# Swapping side chains on a minibinder for cytochrome c

The target is cytochrome c from Pseudomonadota.

Target sequence: MRHMMLVLSLLLPATLAQAQPPAPPQDTRQLVSMPDLPRSLMRSDMQDHLLALNEIIGHLAENKFDAAAETAEKRMGQSSMGKHAYIARGQGPGRFMPDTMRQMGWNMHDAATEFARVAKSGDQAKSLAALQQVTSSCAACHMSFRTR

Starting minibinder: MKTLTEQIQELLDELKELVEDKIADPESDTSKFRADFIATMNKAKTKVDDAYDEGEDEDVVDAKELELYELISISAAL

Backbone model:
Amino acid sequence: MRHMMLVLSLLLPATLAQAQPPAPPQDTRQLVSMPDLPRSLMRSDMQDHLLALNEIIGHLAENKFDAAAETAEKRMGQSSMGKHAYIARGQGPGRFMPDTMRQMGWNMHDAATEFARVAKSGDQAKSLAALQQVTSSCAACHMSFRTR
Amino acid sequence: MKTLTEQIQELLDELKELVEDKIADPESDTSKFRADFIATMNKAKTKVDDAYDEGEDEDVVDAKELELYELISISAAL
């Protein structure tokens, strides 16, 4: 007696309102197209420059001004230009850069050589001011251009 | 009329002369040497790019570009 198993199941769970994350900011940097070889060389240089900056800062923190200067000149300065020229054979990254980007790259190498000269004075404040010119050159390019 | 590769060679010759003069007289004004070298170097870099873009003989342009970078490396030690 009595079938009272008519379960009117409210089988509609409230769907959780799924808040979408905000859209990422629009990337307004200029895309720069390069063939695979020059792009790989440039990316390798960007990684090496970050390592070089880390070493330079470490040397300055220990008052090793000559070591900081040597690292900067060898890894980032004018002396580092053309280190890929033998492999690249005219297909270096600079050839595929817009003129303003190419000039920023040249300015970075010049700033690194100038840092190396300033650091040899052994003045920490002057060394850091010159190093800031190097990193300003990095920021100028990275705020304006992208390769992907 | 000069080709782009001939114009590059003239700039390379100027850079060589700057380097040779600085080596021969190390007491000369280093700031003037660097300013003169950088100005001519920048012209040479631009002409190398122009030569590639205009389709000059790539083997010839490659050799001149390598010479340019060797001179740049030497100049940084002076």

Every structure and binding change here is a computed prediction, not an experimental observation.

## Round 1: D49T

Should I prioritize D49T when choosing binders to make?

Prediction: No, binding falls. Replacing the binder's Asp49 with threonine removes a negative charge from helix 2. Neither version has a reliable pose on the target, so contacts cannot explain the drop.

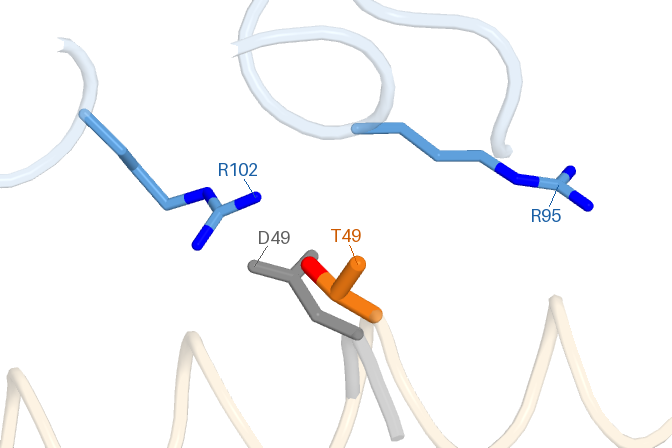
D49T near target Arg95 and Arg102, with the old side chain gray, the new one orange and target residues blue. Each close-up shows one of several predicted models, with close polar atoms joined by dashes; the text goes by what most predictions agree on, which may be fewer bonds.

## Round 2: K45F

How does predicted affinity change with K45F?

Prediction: It rises sharply. With Lys45 in helix 2, the binder has no convincing placement. With Phe45 it does, and the ring rests against target Met81. A hydrophobic ring probably suits that greasy neighbor better than a charged lysine. This variant becomes the parent sequence.

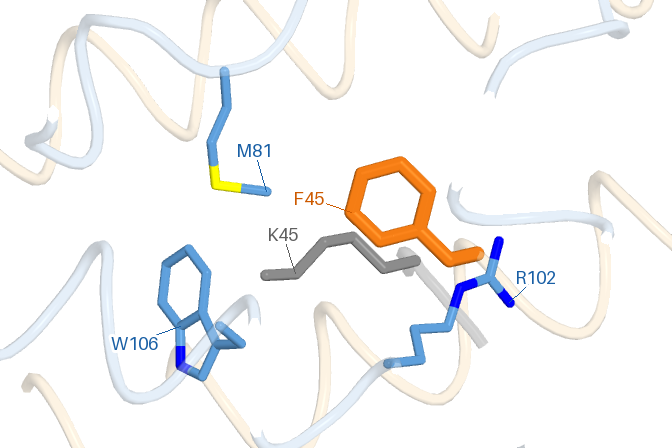
K45F with target Met81, Arg102 and Trp106.

## Round 3: L66A

Is the L66A variant the better binder?

Prediction: No, it is worse. Leu66, in the binder's helix 3, lies against target Tyr86, while alanine keeps no stable contact. Its methyl group is presumably too short to reach the ring.

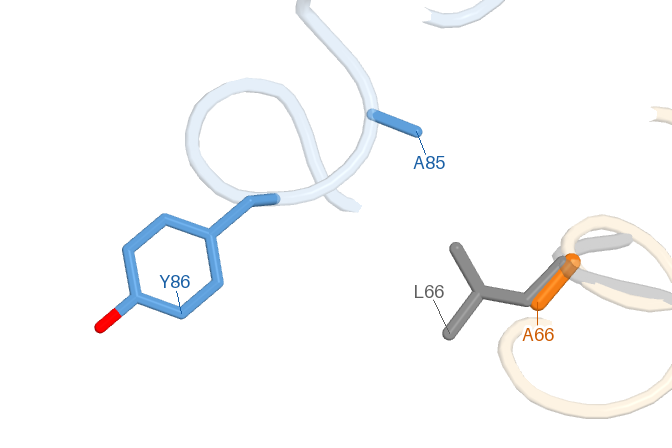
L66A with target Ala85 and Tyr86.

## Round 4: R34S

What does R34S do to affinity?

Prediction: It lowers it greatly. Arg34, in the binder's helix 2, forms a salt bridge with target Asp110 and leans on target Arg117 despite their like charges. Serine has neither the reach nor the charge, which may be why the pose becomes uncertain.

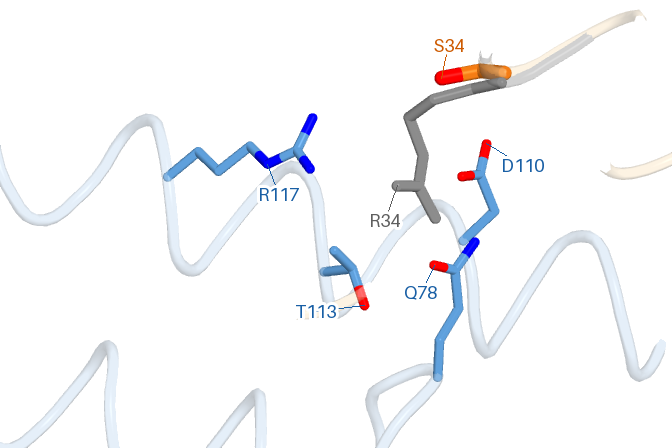
R34S laid onto the parent's pose, with target Gln78, Asp110, Thr113 and Arg117.

## Round 5: L78F

Is L78F harmful or helpful?

Prediction: Neither, apparently. The binder's last residue, in a loop, only grazes target Arg117 as either leucine or phenylalanine. Binder Ser73 gains packing and a hydrogen bond with target Ser79, without a clear benefit. The parent keeps Leu78.

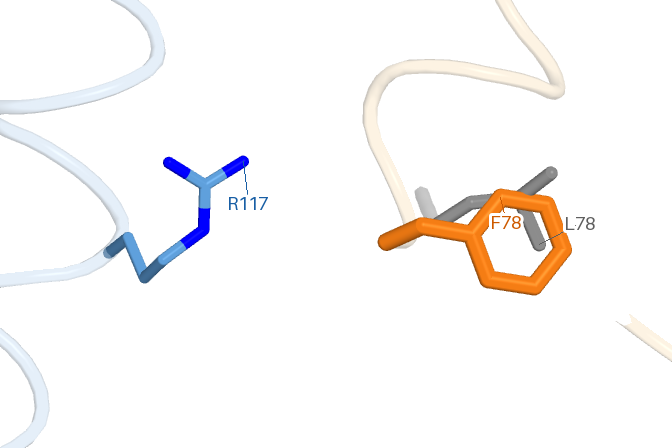
L78F with target Arg117.

## Round 6: L78Y

Does L78Y deserve priority?

Prediction: Not particularly; binding is about the same. Tyrosine gives up the binder's faint touch on target Arg117, while binder Tyr52 picks up contact with target Arg95. The chain's tip seems to contribute little, and the parent stands.

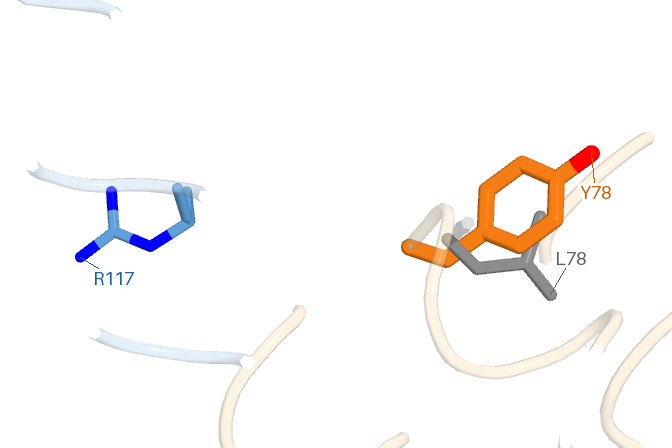
L78Y with target Arg117.

## Round 7: A76N

What change in predicted affinity follows A76N?

Prediction: It falls steeply. Ala76, in the binder's helix 3, makes a backbone hydrogen bond to target Arg117. Asparagine has the same backbone atoms, yet no dependable pose remains. Its larger side chain may not fit so close to the target.

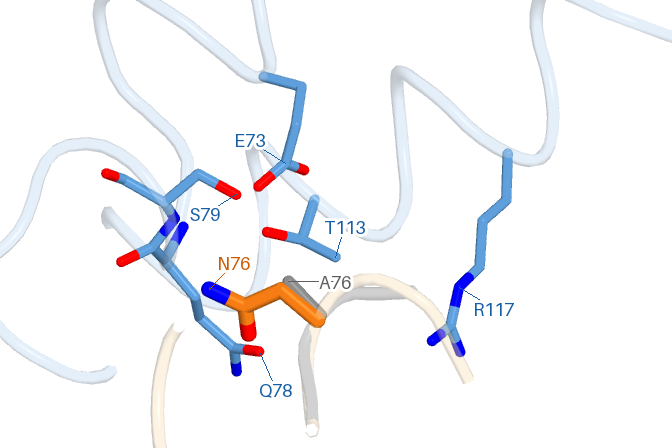
A76N laid onto the parent's pose, with target Glu73, Gln78, Ser79, Thr113 and Arg117.

## Round 8: Y52K

Does Y52K make a better binder?

Prediction: No, a far worse one. Tyr52, in the binder's helix 2, sits against Gly90 in a target loop, where the lack of a side chain lets a flat ring approach closely. With lysine the placement is unreliable. Losing the ring and adding positive charge near target Arg89 and Arg95 could both matter.

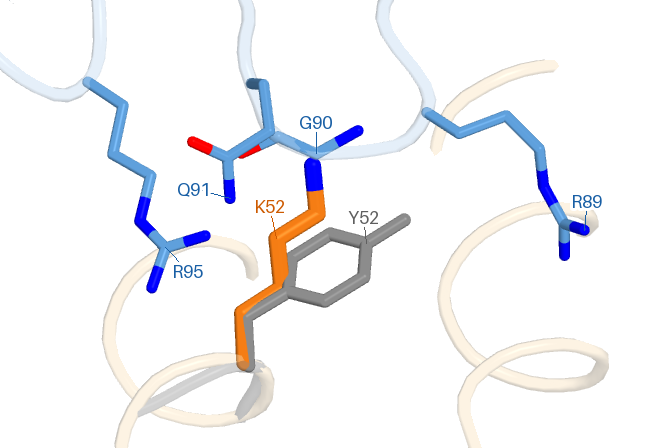
Y52K laid onto the parent's pose, with target Arg89, Gly90, Gln91 and Arg95.

## Round 9: A76H

How does A76H affect affinity?

Prediction: It lowers it substantially. Where binder Ala76 holds its backbone against target Arg117, histidine leaves the complex without a clear arrangement. As with asparagine, crowding is plausible, though polarity could also be responsible.

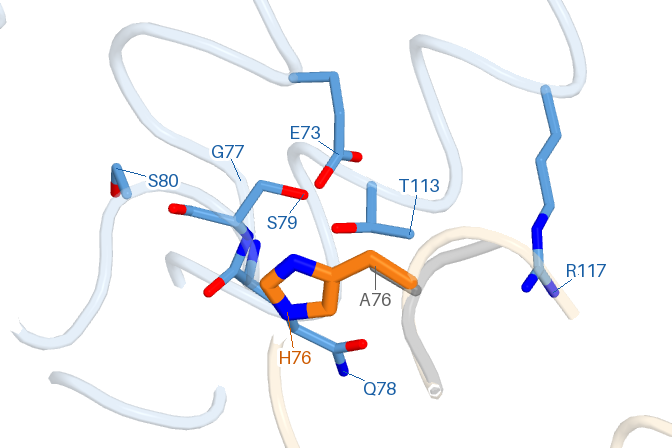
A76H laid onto the parent's pose, with target Glu73, Gly77 to Ser80, Thr113 and Arg117.

## Round 10: R34H

Does R34H help or hurt?

Prediction: It appears to hurt badly, and the pose is again uncertain. Histidine is larger than serine, but still shorter than the binder's arginine and mostly uncharged. Both swaps suggest that this parent needs a long, positive side chain to reach target Asp110.

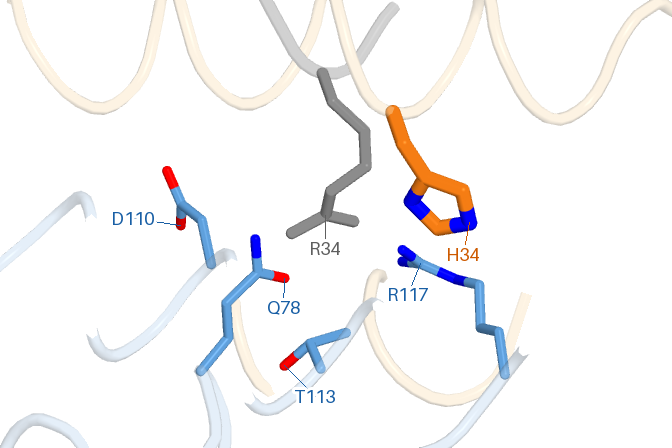
R34H with target Gln78, Asp110, Thr113 and Arg117.

## Round 11: A76L

Should A76L move up my list?

Prediction: No, binding drops sharply. Binder Ala76's anchoring to target Arg117 again gives way to an unresolved pose. Leucine is nonpolar and favors helices, so size is the likeliest problem it shares with asparagine and histidine.

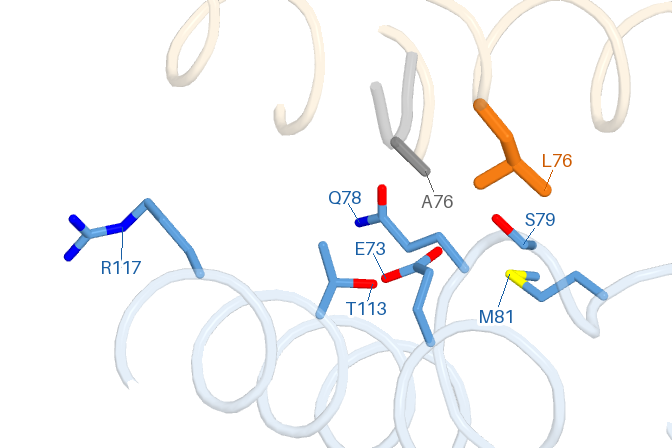
A76L with target Glu73, Gln78, Ser79, Met81, Thr113 and Arg117.

## Round 12: L66E

Where does predicted affinity go with L66E?

Prediction: It falls. Like alanine, glutamate at binder position 66 loses leucine's contact with target Tyr86. Length alone seems insufficient, and the ring probably prefers a sizable hydrophobic partner.

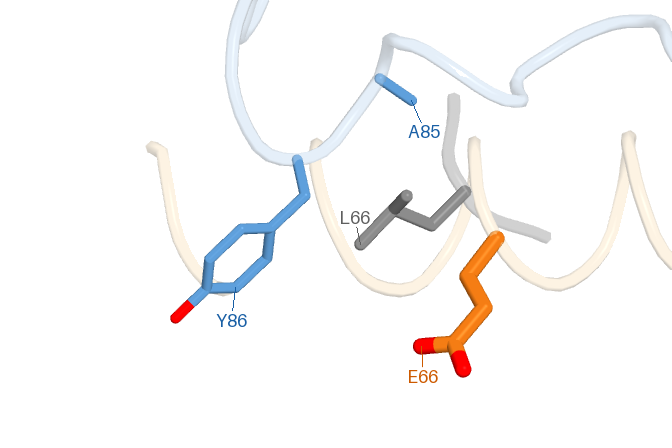
L66E with target Ala85 and Tyr86.

## Round 13: A76G

Is A76G an improvement on the parent sequence?

Prediction: No, it is worse, though less so than the larger swaps here. Binder Gly76 loses the hydrogen bond to target Arg117 and only brushes target Glu73, Gln78, Ser79 and Thr113. Alanine may be small enough to fit while steadying the helix better than flexible glycine.

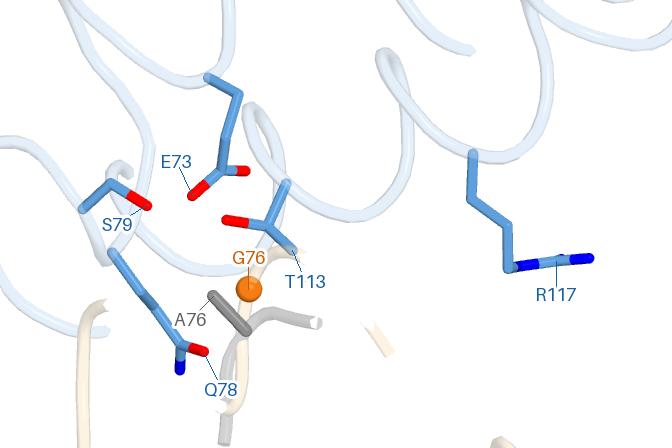
A76G with target Glu73, Gln78, Ser79, Thr113 and Arg117.

## Round 14: Y69L

What does Y69L do to the binder's affinity?

Prediction: It lowers it dramatically. Tyr69, in the binder's helix 3, covers Met81, Gly82 and Ala85 on a target helix. Leucine yields no trustworthy pose. The small glycine and alanine probably leave a shallow surface that a broad ring fills better than a branched chain.

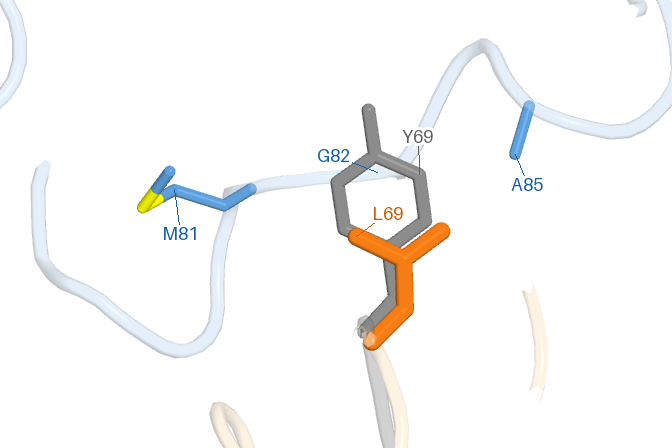
Y69L laid onto the parent's pose, with target Met81, Gly82 and Ala85.

## Round 15: D62S

Is D62S helpful or harmful?

Prediction: Harmful, apparently. Asp62, in the binder's helix 3, nestles against target Arg89 and forms a salt bridge with it. Neutral serine makes only glancing contact. Binder Tyr52 gains contact with target Arg95, but that seems not to repay the lost charge pairing.

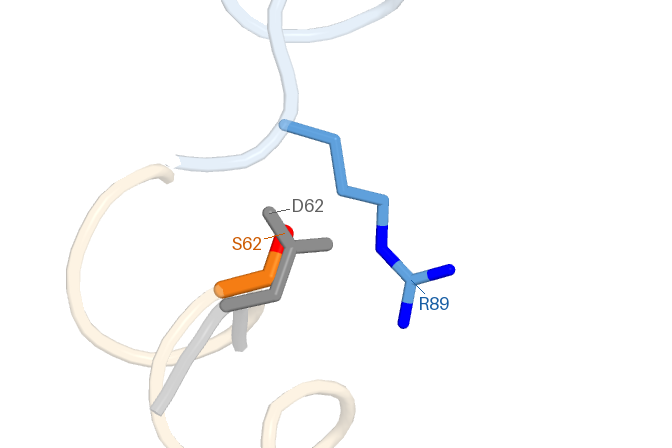
D62S with target Arg89.

## Round 16: E58D

Is E58D worth prioritizing?

Prediction: No, binding falls. Glu58, in the binder's helix 3, only skims target Arg89. Aspartate keeps the charge but is shorter and loses that touch, while binder Tyr52 again meets target Arg95. These small contact changes do not readily explain the decline.

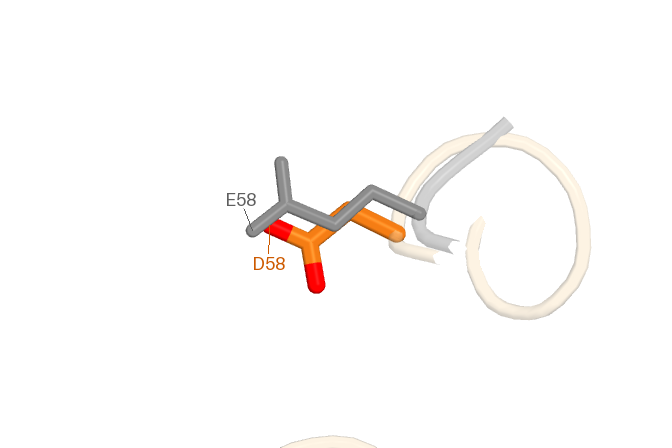
E58D, with no target residue close enough to be drawn.

## Round 17: D49E

How does predicted affinity respond to D49E?

Prediction: It plunges. In the current parent, binder Asp49 lies against target Arg95 and forms a salt bridge with target Arg102. Glutamate adds just one methylene, yet the pose becomes doubtful. Since threonine also fares worse in the starting design, both charge and length may matter here.

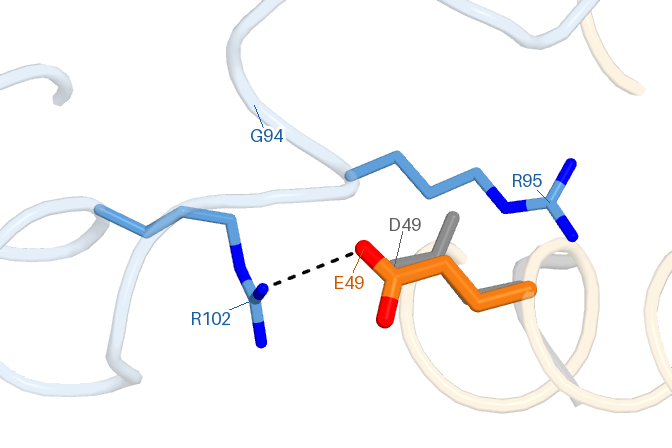
D49E with target Gly94, Arg95 and Arg102.

## Round 18: M41R

Is the M41R variant the better binder?

Prediction: Yes, by a wide margin. Met41, in the binder's helix 2, rests on target Trp106. Arginine instead lies along target Met81 and forms a salt bridge with target Asp110, while binder Arg34 gives up its own bridge to that residue. Binder Tyr52 also gains contact with target Arg95, though weaker variants share that feature.

The likely advantage is that arginine does two jobs, packing with its hydrocarbon stem and pairing charges with its tip. This variant becomes the parent sequence.

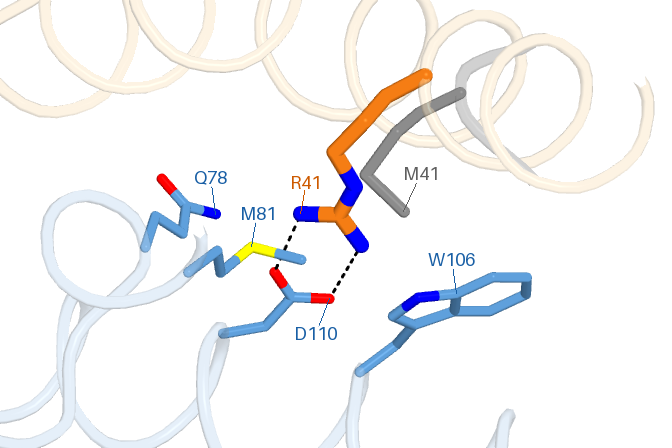
M41R with target Gln78, Met81, Trp106 and Asp110.

## What this target wants from a binder

The best design overall is M41R/K45F. It has a confidently modelled interface and is predicted to bind far better than the starting design.

Final sequence: MKTLTEQIQELLDELKELVEDKIADPESDTSKFRADFIATRNKAFTKVDDAYDEGEDEDVVDAKELELYELISISAAL

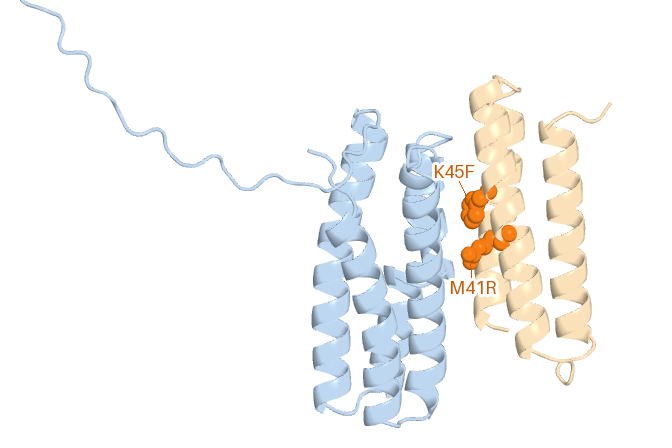
The final complex, with the target pale blue, the binder pale orange and the side chains changed by M41R/K45F as orange spheres.

The predictions favor aromatic rings at the heart of the interface, carried by binder helices 2 and 3. In the final model, binder Phe45 covers target Met81 and Trp106, binder Tyr69 spans target Met81, Gly82 and Ala85, and binder Tyr52 meets target Arg89, Gly90 and Arg95. Leucine is also preferred at binder position 66, although its contact with target Tyr86 is not evident in the final model.

Around those rings, the predictions favor complementary charges. Binder Arg41 pairs with target Asp110, and binder Asp49 and Asp62 pair with target Arg102 and Arg89, respectively. Binder Arg34 still leans on target Arg117, but its importance is tested only before Arg41 takes over the salt bridge. Binder Asp53 and Asp59 add bridges to target Arg95 and Arg89, and binder Ile38, Asn42 and Ile72 add packing, though none of these five is tested by a swap.

Fit matters too. Alanine is favored at binder position 76, where the backbone bonds to target Arg117, while position 78 tolerates leucine or an aromatic ring. The predictions argue against bulk or glycine at binder position 76, giving up the rings at 45, 52 or 69, and neutralizing Asp62. Even exchanging aspartate and glutamate is predicted to cost affinity at binder positions 49 and 58.